Researcher: The starting design is a nanobody against the PhiH1 repressor-like protein from Halobacteria.

Target sequence: MKPVDDQILELMRDEGNLTPRAVDDFGVAVSDYAGDRFSVLRRYGLVERISRGLYRLTDDGRAYLDEELDAAELEPVE

Starting nanobody: QVQLVETGGGLVQPGGSLRLSCTASGFTFSENVMTWYRQAPGKQRELVAVIGASGSYTNYTDSVRGRFTISRDNTKNMVYLQMNSLKPEDTAVYYCNVIGNESWGQGTQVTVSS

Here is the predicted structure of the unmutated complex.
Amino acid sequence: MKPVDDQILELMRDEGNLTPRAVDDFGVAVSDYAGDRFSVLRRYGLVERISRGLYRLTDDGRAYLDEELDAAELEPVE
Amino acid sequence: QVQLVETGGGLVQPGGSLRLSCTASGFTFSENVMTWYRQAPGKQRELVAVIGASGSYTNYTDSVRGRFTISRDNTKNMVYLQMNSLKPEDTAVYYCNVIGNESWGQGTQVTVSS
Repeated sequence: MKPVDDQILELMRDEGNLTPRAVDDFGVAVSDYAGDRFSVLRRYGLVERISRGLYRLTDDGRAYLDEELDAAELEPVE
Repeated sequence: QVQLVETGGGLVQPGGSLRLSCTASGFTFSENVMTWYRQAPGKQRELVAVIGASGSYTNYTDSVRGRFTISRDNTKNMVYLQMNSLKPEDTAVYYCNVIGNESWGQGTQVTVSS
């Protein structure tokens, strides 16, 4: 997990579904890097892809932000 | 299915103000990030402003920061762009959109000229 991953997840919790482009538009990370981070976050079950390039925060993603899950306890869902 | 209608453009003198409106339908407005873009003749469409679903988070391209304000009214499914201190370089067709959507409305023309 990278510090930017927490920023992306927090933005999703507060502002809804995101694309890599939207992450860039908010100034959190450049689009290509945000896309890479979404792939990692999806692999750990913290976000899910609901259509091409569009991601939603999962229940595990919310639990992670609420400190109910430790990043060291996450397992890839891939 | 997604429909976006931009209004409020016009001809204004440098230093003037305009307020653009965007009426949106065909998606759950209150759950989605909304954006304003603009396109000047012969140029690519560029980001102007972005606003999160709650309206609490916003960002702007550097050239408009401090002059333009994006806002939204989730009860009316509307997004606004208040444009102050307008400059000739702000002349463009302005478009709103929802993230992930690749279709565009007709836009609204803003012309800043003395």

How does it sit?

Modeller: All structures and binding effects here are computer predictions, not measurements, and numbering runs sequentially along each chain. The nanobody's CDR2 gathers around target Glu15, hydrogen bonding to it through Ala53, Ser54 and Tyr57. Tyr57 also rests against target Leu11 and Phe26. Binder Val33, Val50 and Asn59 help cover Phe26, while Val50, Asn59 and framework Leu47 meet target Asp25. In CDR3, Ile99 lies against the target's Leu18, Ala22 and Leu54.

Researcher: What does Ser54Met/Ile99Leu do to the nanobody?

Modeller: It is predicted to be damaging. Ser54 bonds to target Glu15 through both backbone and hydroxyl, and methionine lacks that hydroxyl. Leucine also reshapes the nonpolar contact at 99. The mutant has no reliable placement, and either swap could be responsible.

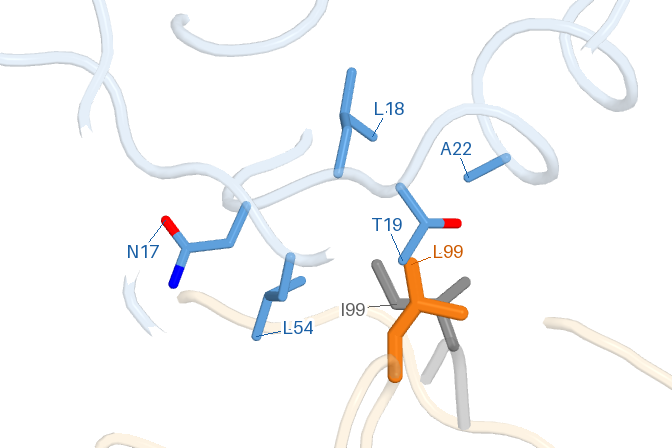
Ile99Leu near target Leu18, Ala22 and Leu54, with the old side chain gray, the new one orange and target residues blue. These views use one predicted model apiece and draw its polar contacts as dashes; the text counts only contacts that most of the models share.

Researcher: And Val50Thr, in CDR2?

Modeller: The predicted effect is severely damaging. Binder Val50 sits against target Asp25 and Phe26, and with threonine no dependable pose emerges. The two side chains are similar in shape, so the likely problem is a hydroxyl replacing a methyl beside the aromatic ring.

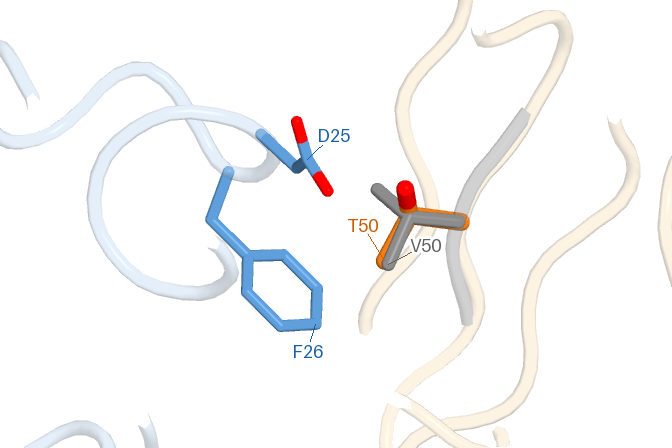
Val50Thr overlaid on the earlier pose, with target Asp25 and Phe26.

Researcher: How about Ser54Arg?

Modeller: That is predicted to be tolerated, with no real change, so the starting design remains the incumbent. Arginine keeps the backbone bond to target Glu15 and trades the hydroxyl's bond for contact with target Asp14. A positive charge near two acids may offset the loss.

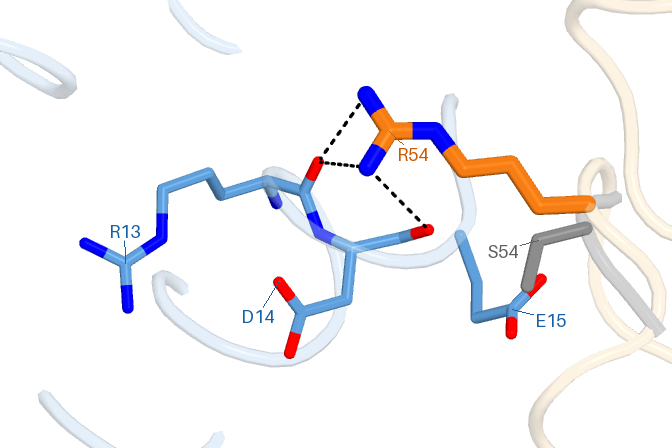
Ser54Arg beside target Asp14 and Glu15.

Researcher: What about Ser54Leu?

Modeller: Leucine is predicted to be damaging, and the complex becomes uncertain. It offers neither serine's hydroxyl for target Glu15 nor arginine's charge, which suggests that a greasy side chain suits this acidic spot poorly.

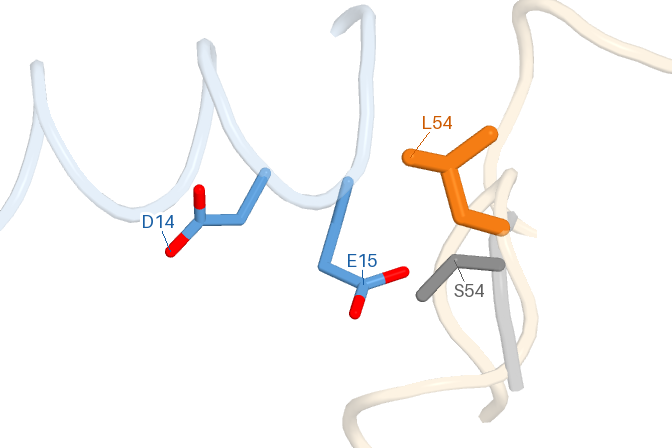
Ser54Leu beside target Asp14 and Glu15.

Researcher: How does Gly52Gln/Ser54His/Tyr57Phe fare?

Modeller: It is predicted to be very damaging. The swaps add bulk where Gly52 only grazes target Glu15 and Phe26, remove Ser54's bonding hydroxyl, and alter the ring lying on target Leu11. Without a trustworthy pose, I cannot apportion blame.

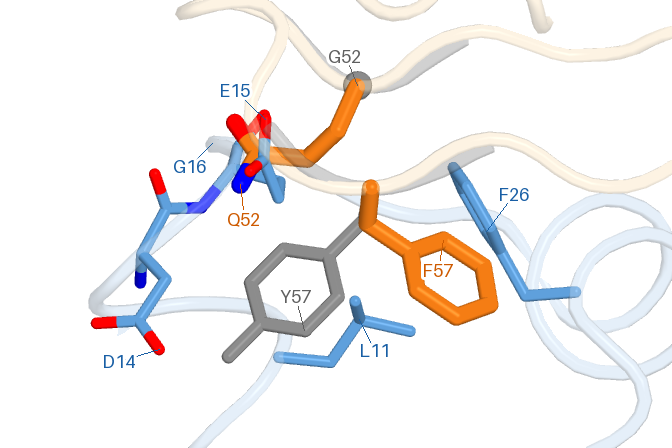
Tyr57Phe and Gly52Gln overlaid on the earlier pose, with target Leu11, Glu15 and Phe26.

Researcher: What happens with Asn32Tyr/Val33Pro, in CDR1?

Modeller: This pair is predicted to be strongly advantageous and becomes the incumbent. Asn32 has no lasting contact, whereas tyrosine reaches the target's Asn17 and Leu54. Proline keeps valine's contact with target Phe26. The ring plausibly adds buried surface while proline stiffens the loop, but neither swap is seen alone.

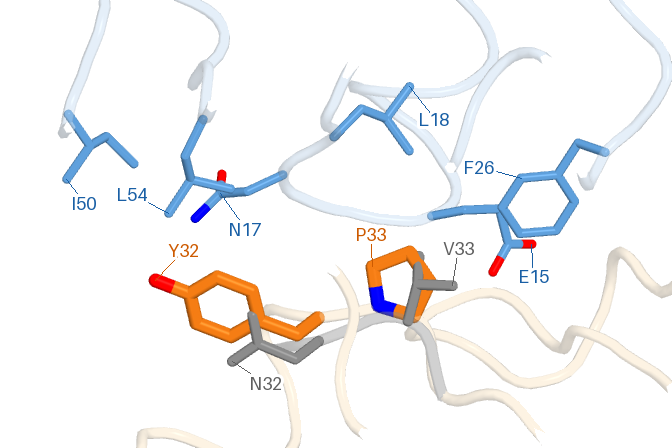
Asn32Tyr and Val33Pro with target Asn17, Phe26 and Leu54.

Researcher: And Ile99Val on that background?

Modeller: The swap is predicted to be advantageous and is carried forward. In the design it replaces, Ile99 touches target Leu18 and Ala22; valine keeps both and adds target Thr19. Being one carbon shorter may let it settle closer while remaining nonpolar.

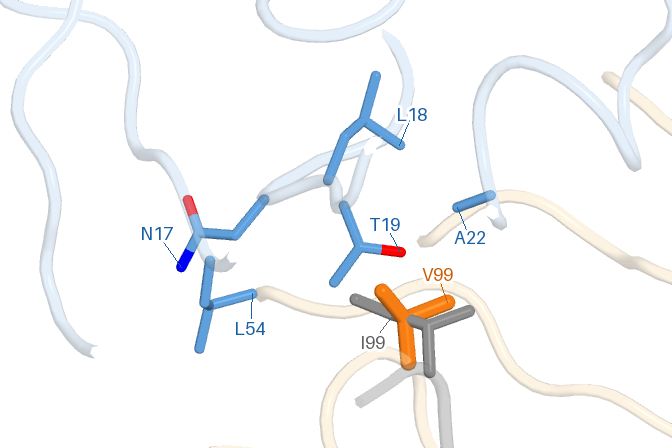
Ile99Val with target Leu18, Thr19 and Ala22.

Researcher: What does Ser54Gly do?

Modeller: It is predicted to be damaging. The hydroxyl's bond to target Glu15 goes, while the backbone bond stays. The backbones of binder Gly55 and Ser56 gain bonds to Glu15, and Tyr57 gains one to target Asp14, so the contacts alone don't explain the decline.

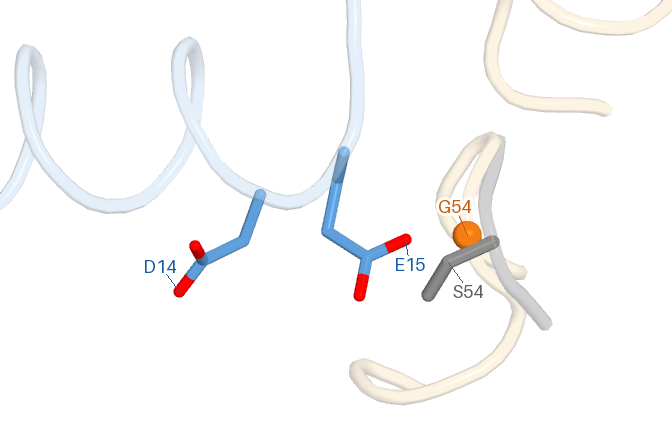
Ser54Gly beside target Asp14 and Glu15.

Researcher: What about Asn59Leu, also in CDR2?

Modeller: The prediction is that it is heavily damaging. Asn59 bonds to the backbone of target Asp25 and touches target Phe26. Leucine keeps only the Phe26 contact, and binder Val50 loses Asp25 too. The amide probably pins this edge of the interface, which a hydrocarbon of similar size cannot do.

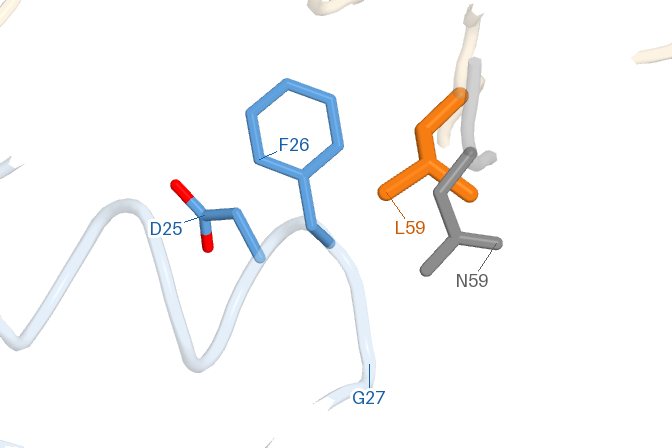
Asn59Leu with target Asp25, Phe26 and Gly27.

Researcher: And Ser56Asp?

Modeller: Aspartate is predicted to be severely damaging. Ser56 only brushes target Glu15, yet the mutant has no convincing pose. Repulsion between neighbouring carboxylates is a reasonable explanation: even a lightly engaged position feels the local charge.

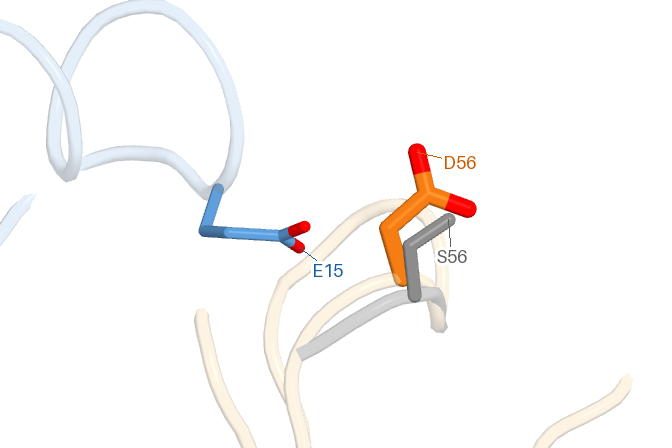
Ser56Asp overlaid on the earlier pose, with target Glu15.

Researcher: How does Tyr32Lys fare?

Modeller: It is predicted to be highly damaging. Tyrosine lies against the target's Asn17 and Leu54, and with lysine the placement becomes unreliable. A flexible, charged chain is presumably a poor substitute for a broad ring there, even on an acid-rich target.

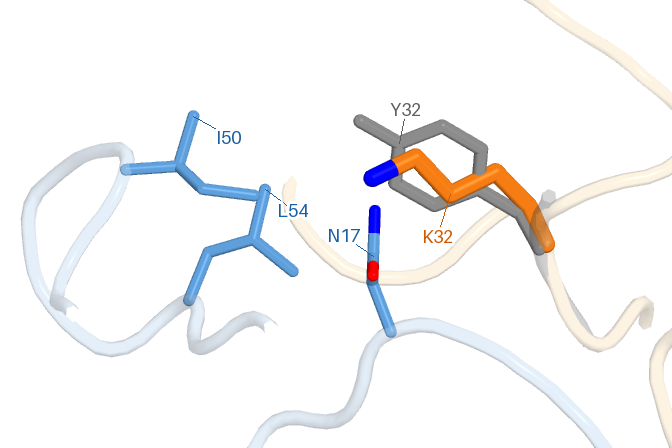
Tyr32Lys overlaid on the earlier pose, with target Asn17, Ile50 and Leu54.

Researcher: What about Glu31His/Pro33Phe/Gly52His?

Modeller: Together they are predicted to be very damaging. In the incumbent, Glu31 pairs backbone to backbone with target Asn17, Pro33 touches target Leu18 and Phe26, and Gly52 skirts target Glu15. Larger rings may crowd these sites, though the mutant's pose is too uncertain to tell.

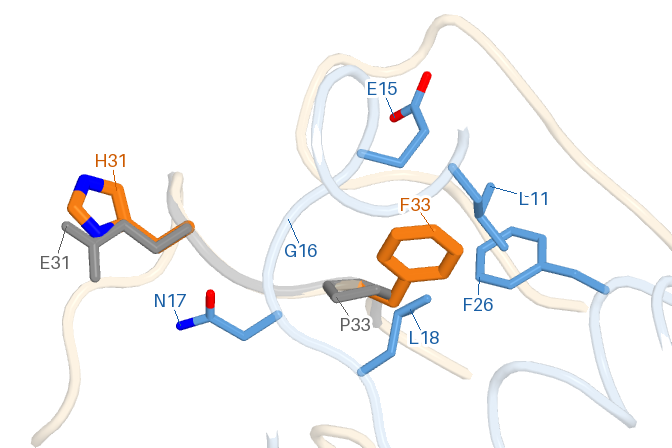
Pro33Phe and Glu31His overlaid on the earlier pose, with target Asn17, Leu18 and Phe26.

Researcher: And Pro33Met/Ser54Phe?

Modeller: This mutant is predicted to be severely damaging, with no settled pose. Methionine replaces the compact ring against target Leu18 and Phe26, and phenylalanine removes the hydroxyl bonded to target Glu15. The latter echoes Ser54Leu, but either swap could contribute.

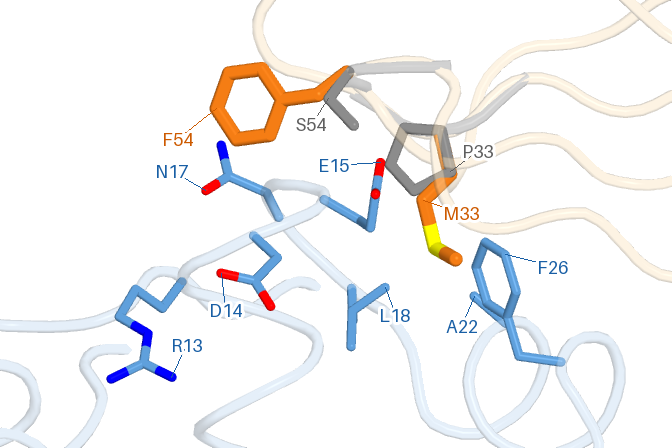
Pro33Met and Ser54Phe overlaid on the earlier pose, with target Glu15, Leu18 and Phe26.

Researcher: What comes of Gly52Thr/Tyr57Leu/Val99Ala?

Modeller: The combination is predicted to be badly damaging. It enlarges Gly52, shrinks the side chain spanning target Leu11, Glu15 and Phe26, and trims the one on target Leu18, Thr19 and Ala22. Crowding or lost packing could each matter; no credible pose is available to separate them.

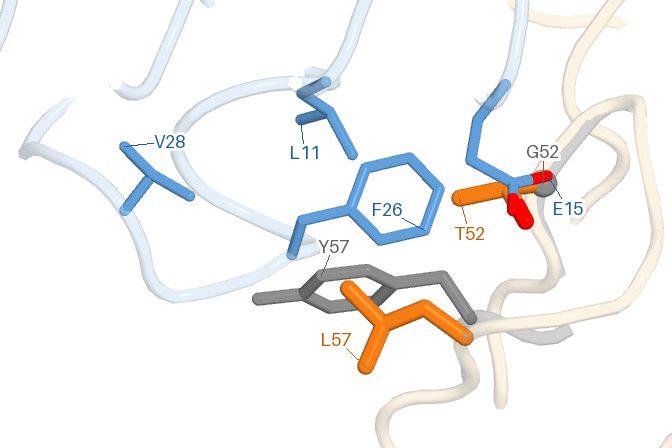
Tyr57Leu and Gly52Thr overlaid on the earlier pose, with target Leu11, Glu15 and Phe26.

Researcher: How about Val50Gly?

Modeller: Glycine is predicted to be damaging. Valine's packing against target Asp25 and Phe26 dwindles to a faint touch on Phe26, although binder Pro33 picks up target Gly16. Taken with Val50Thr, this suggests the position needs both volume and nonpolar character.

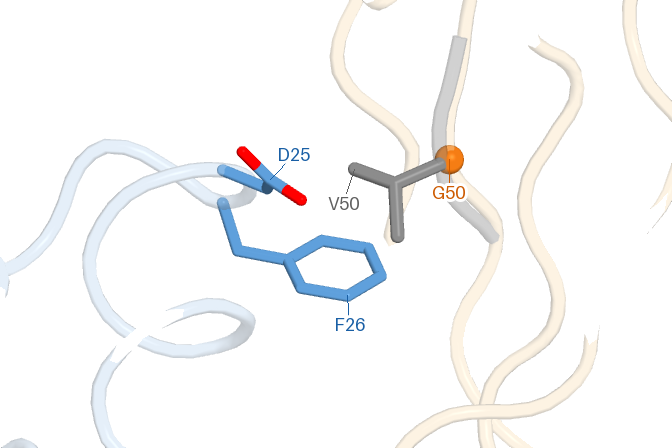
Val50Gly with target Asp25 and Phe26.

Researcher: What does Ser54Gly/Ser56Gly/Tyr57Arg do?

Modeller: It is predicted to be advantageous and takes over as the incumbent. Ser54's hydroxyl bond is lost, but the backbones of binder residues 55, 56 and 57 join that of 54 in bonding to target Glu15. Arginine preserves tyrosine's packing on target Leu11, Glu15 and Phe26. Glycines may let the loop curl around the carboxylate, with arginine supplying a complementary charge. Since Ser54Gly alone is predicted to be damaging, the gain appears to depend on one or both companion swaps.

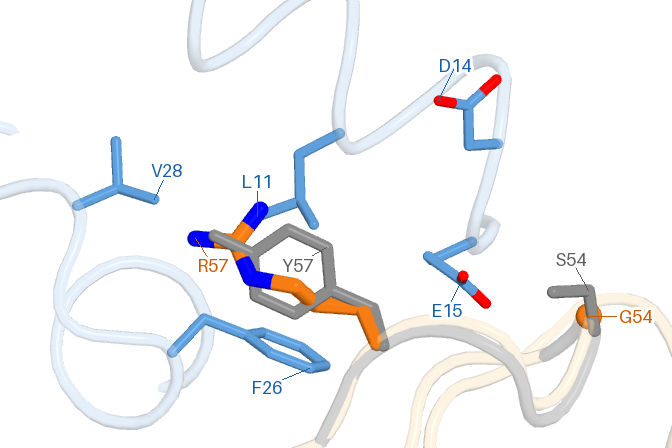
Tyr57Arg and Ser54Gly with target Leu11, Asp14, Glu15 and Phe26.

Researcher: And Ala53Ile/Gly55Thr/Gly100Trp?

Modeller: That set is predicted to be strongly damaging. Ile53 loses alanine's backbone pairing with target Glu15, Thr55 bonds to Glu15 by side chain instead of backbone, and Gly56 loses its bond. Binder Glu31 and Tyr32 also give up contacts with target Asn17. There are gains: Trp100 leans on target Leu54, Pro33 touches target Leu18, and framework Tyr37 bonds to target Asp25. The added bulk seems to shift the nanobody, at a cost these do not repay.

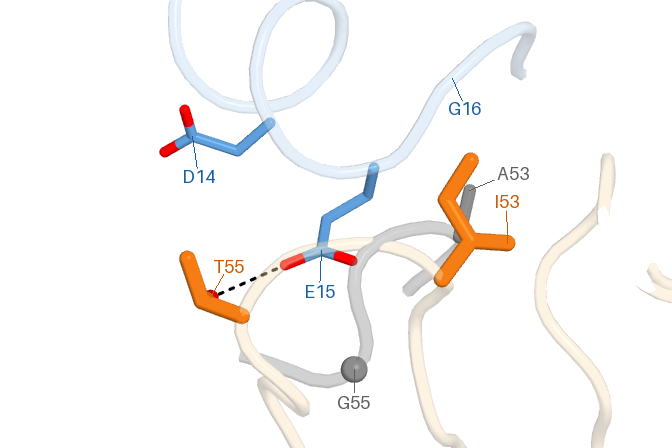
Ala53Ile and Gly55Thr with target Asp14, Glu15 and Gly16.

Researcher: What about Tyr32Ser/Pro33Asp/Thr35Tyr?

Modeller: The predicted result is severely damaging, and no firm pose remains. Serine removes the ring on the target's Asn17 and Leu54, aspartate puts charge beside target Phe26, and tyrosine adds bulk where Thr35 just reaches target Asp25. Any of these could be at fault.

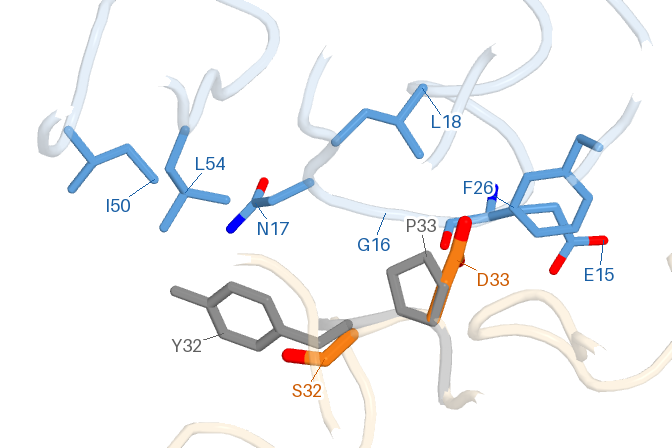
Pro33Asp and Tyr32Ser overlaid on the earlier pose, with target Asn17, Phe26 and Leu54.

Researcher: How does Tyr32Met/Gly52Arg fare?

Modeller: It is predicted to be very damaging, leaving the binding mode unresolved. Methionine lacks the ring and hydroxyl of Tyr32, which in the incumbent both touches and hydrogen bonds to target Asn17. Arginine may not fit where Gly52 passes target Glu15 and Phe26. Their effects cannot be separated.

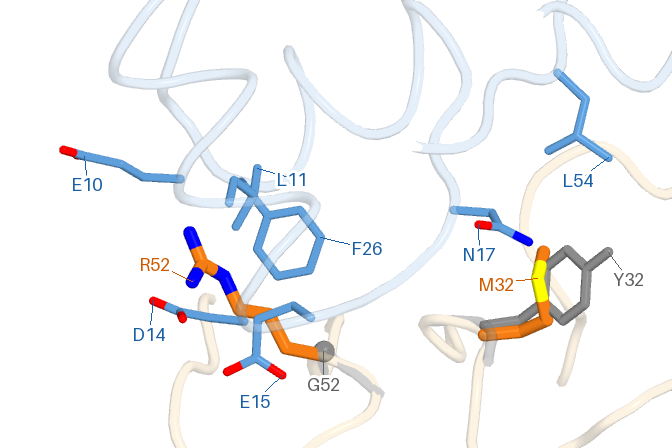
Gly52Arg and Tyr32Met overlaid on the earlier pose, with target Glu15, Asn17 and Phe26.

Researcher: Which design comes out best overall?

Modeller: The one carrying Asn32Tyr/Val33Pro/Ser54Gly/Ser56Gly/Tyr57Arg/Ile99Val. It is predicted to be far better than the start, with a confidently modelled interface.

Final nanobody: QVQLVETGGGLVQPGGSLRLSCTASGFTFSEYPMTWYRQAPGKQRELVAVIGAGGGRTNYTDSVRGRFTISRDNTKNMVYLQMNSLKPEDTAVYYCNVVGNESWGQGTQVTVSS

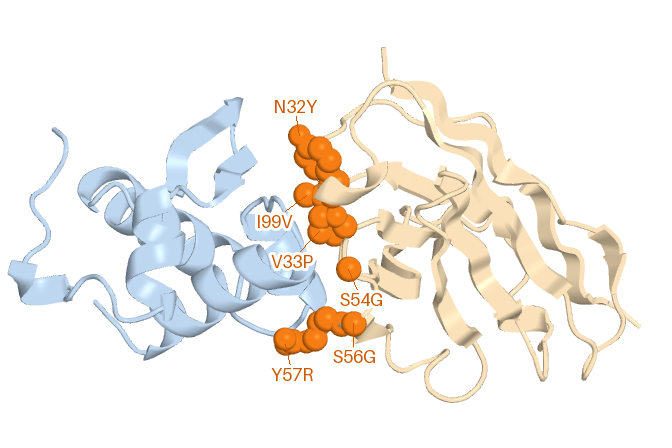
The whole final complex, with the target pale blue, the binder pale orange and side chains that differ from the start as orange spheres.

Researcher: So what does this target want from a binder?

Modeller: The predictions favor cradling target Glu15 with the backbone of binder residues 53 to 57, best achieved here by alanine, three glycines and an arginine that also covers target Leu11 and Phe26. Around target Asp25 and Phe26, they favor nonpolar Val50, supported by Pro33 and Leu47, plus an amide at 59 to bond to Asp25's backbone. CDR1 does best with Tyr32 against the target's Asn17 and Leu54, alongside Glu31's backbone pairing with Asn17. At 99, compact valine suits target Leu18, Thr19 and Ala22.

They disfavor an acid at binder position 56, a large greasy residue at 54, lysine at 32, leucine at 59, and a polar or missing side chain at 50. Gly52 is probably best kept, although its replacements all come with other swaps. Extra contacts alone do not ensure better predicted binding, and the CDR2 swaps are best judged together.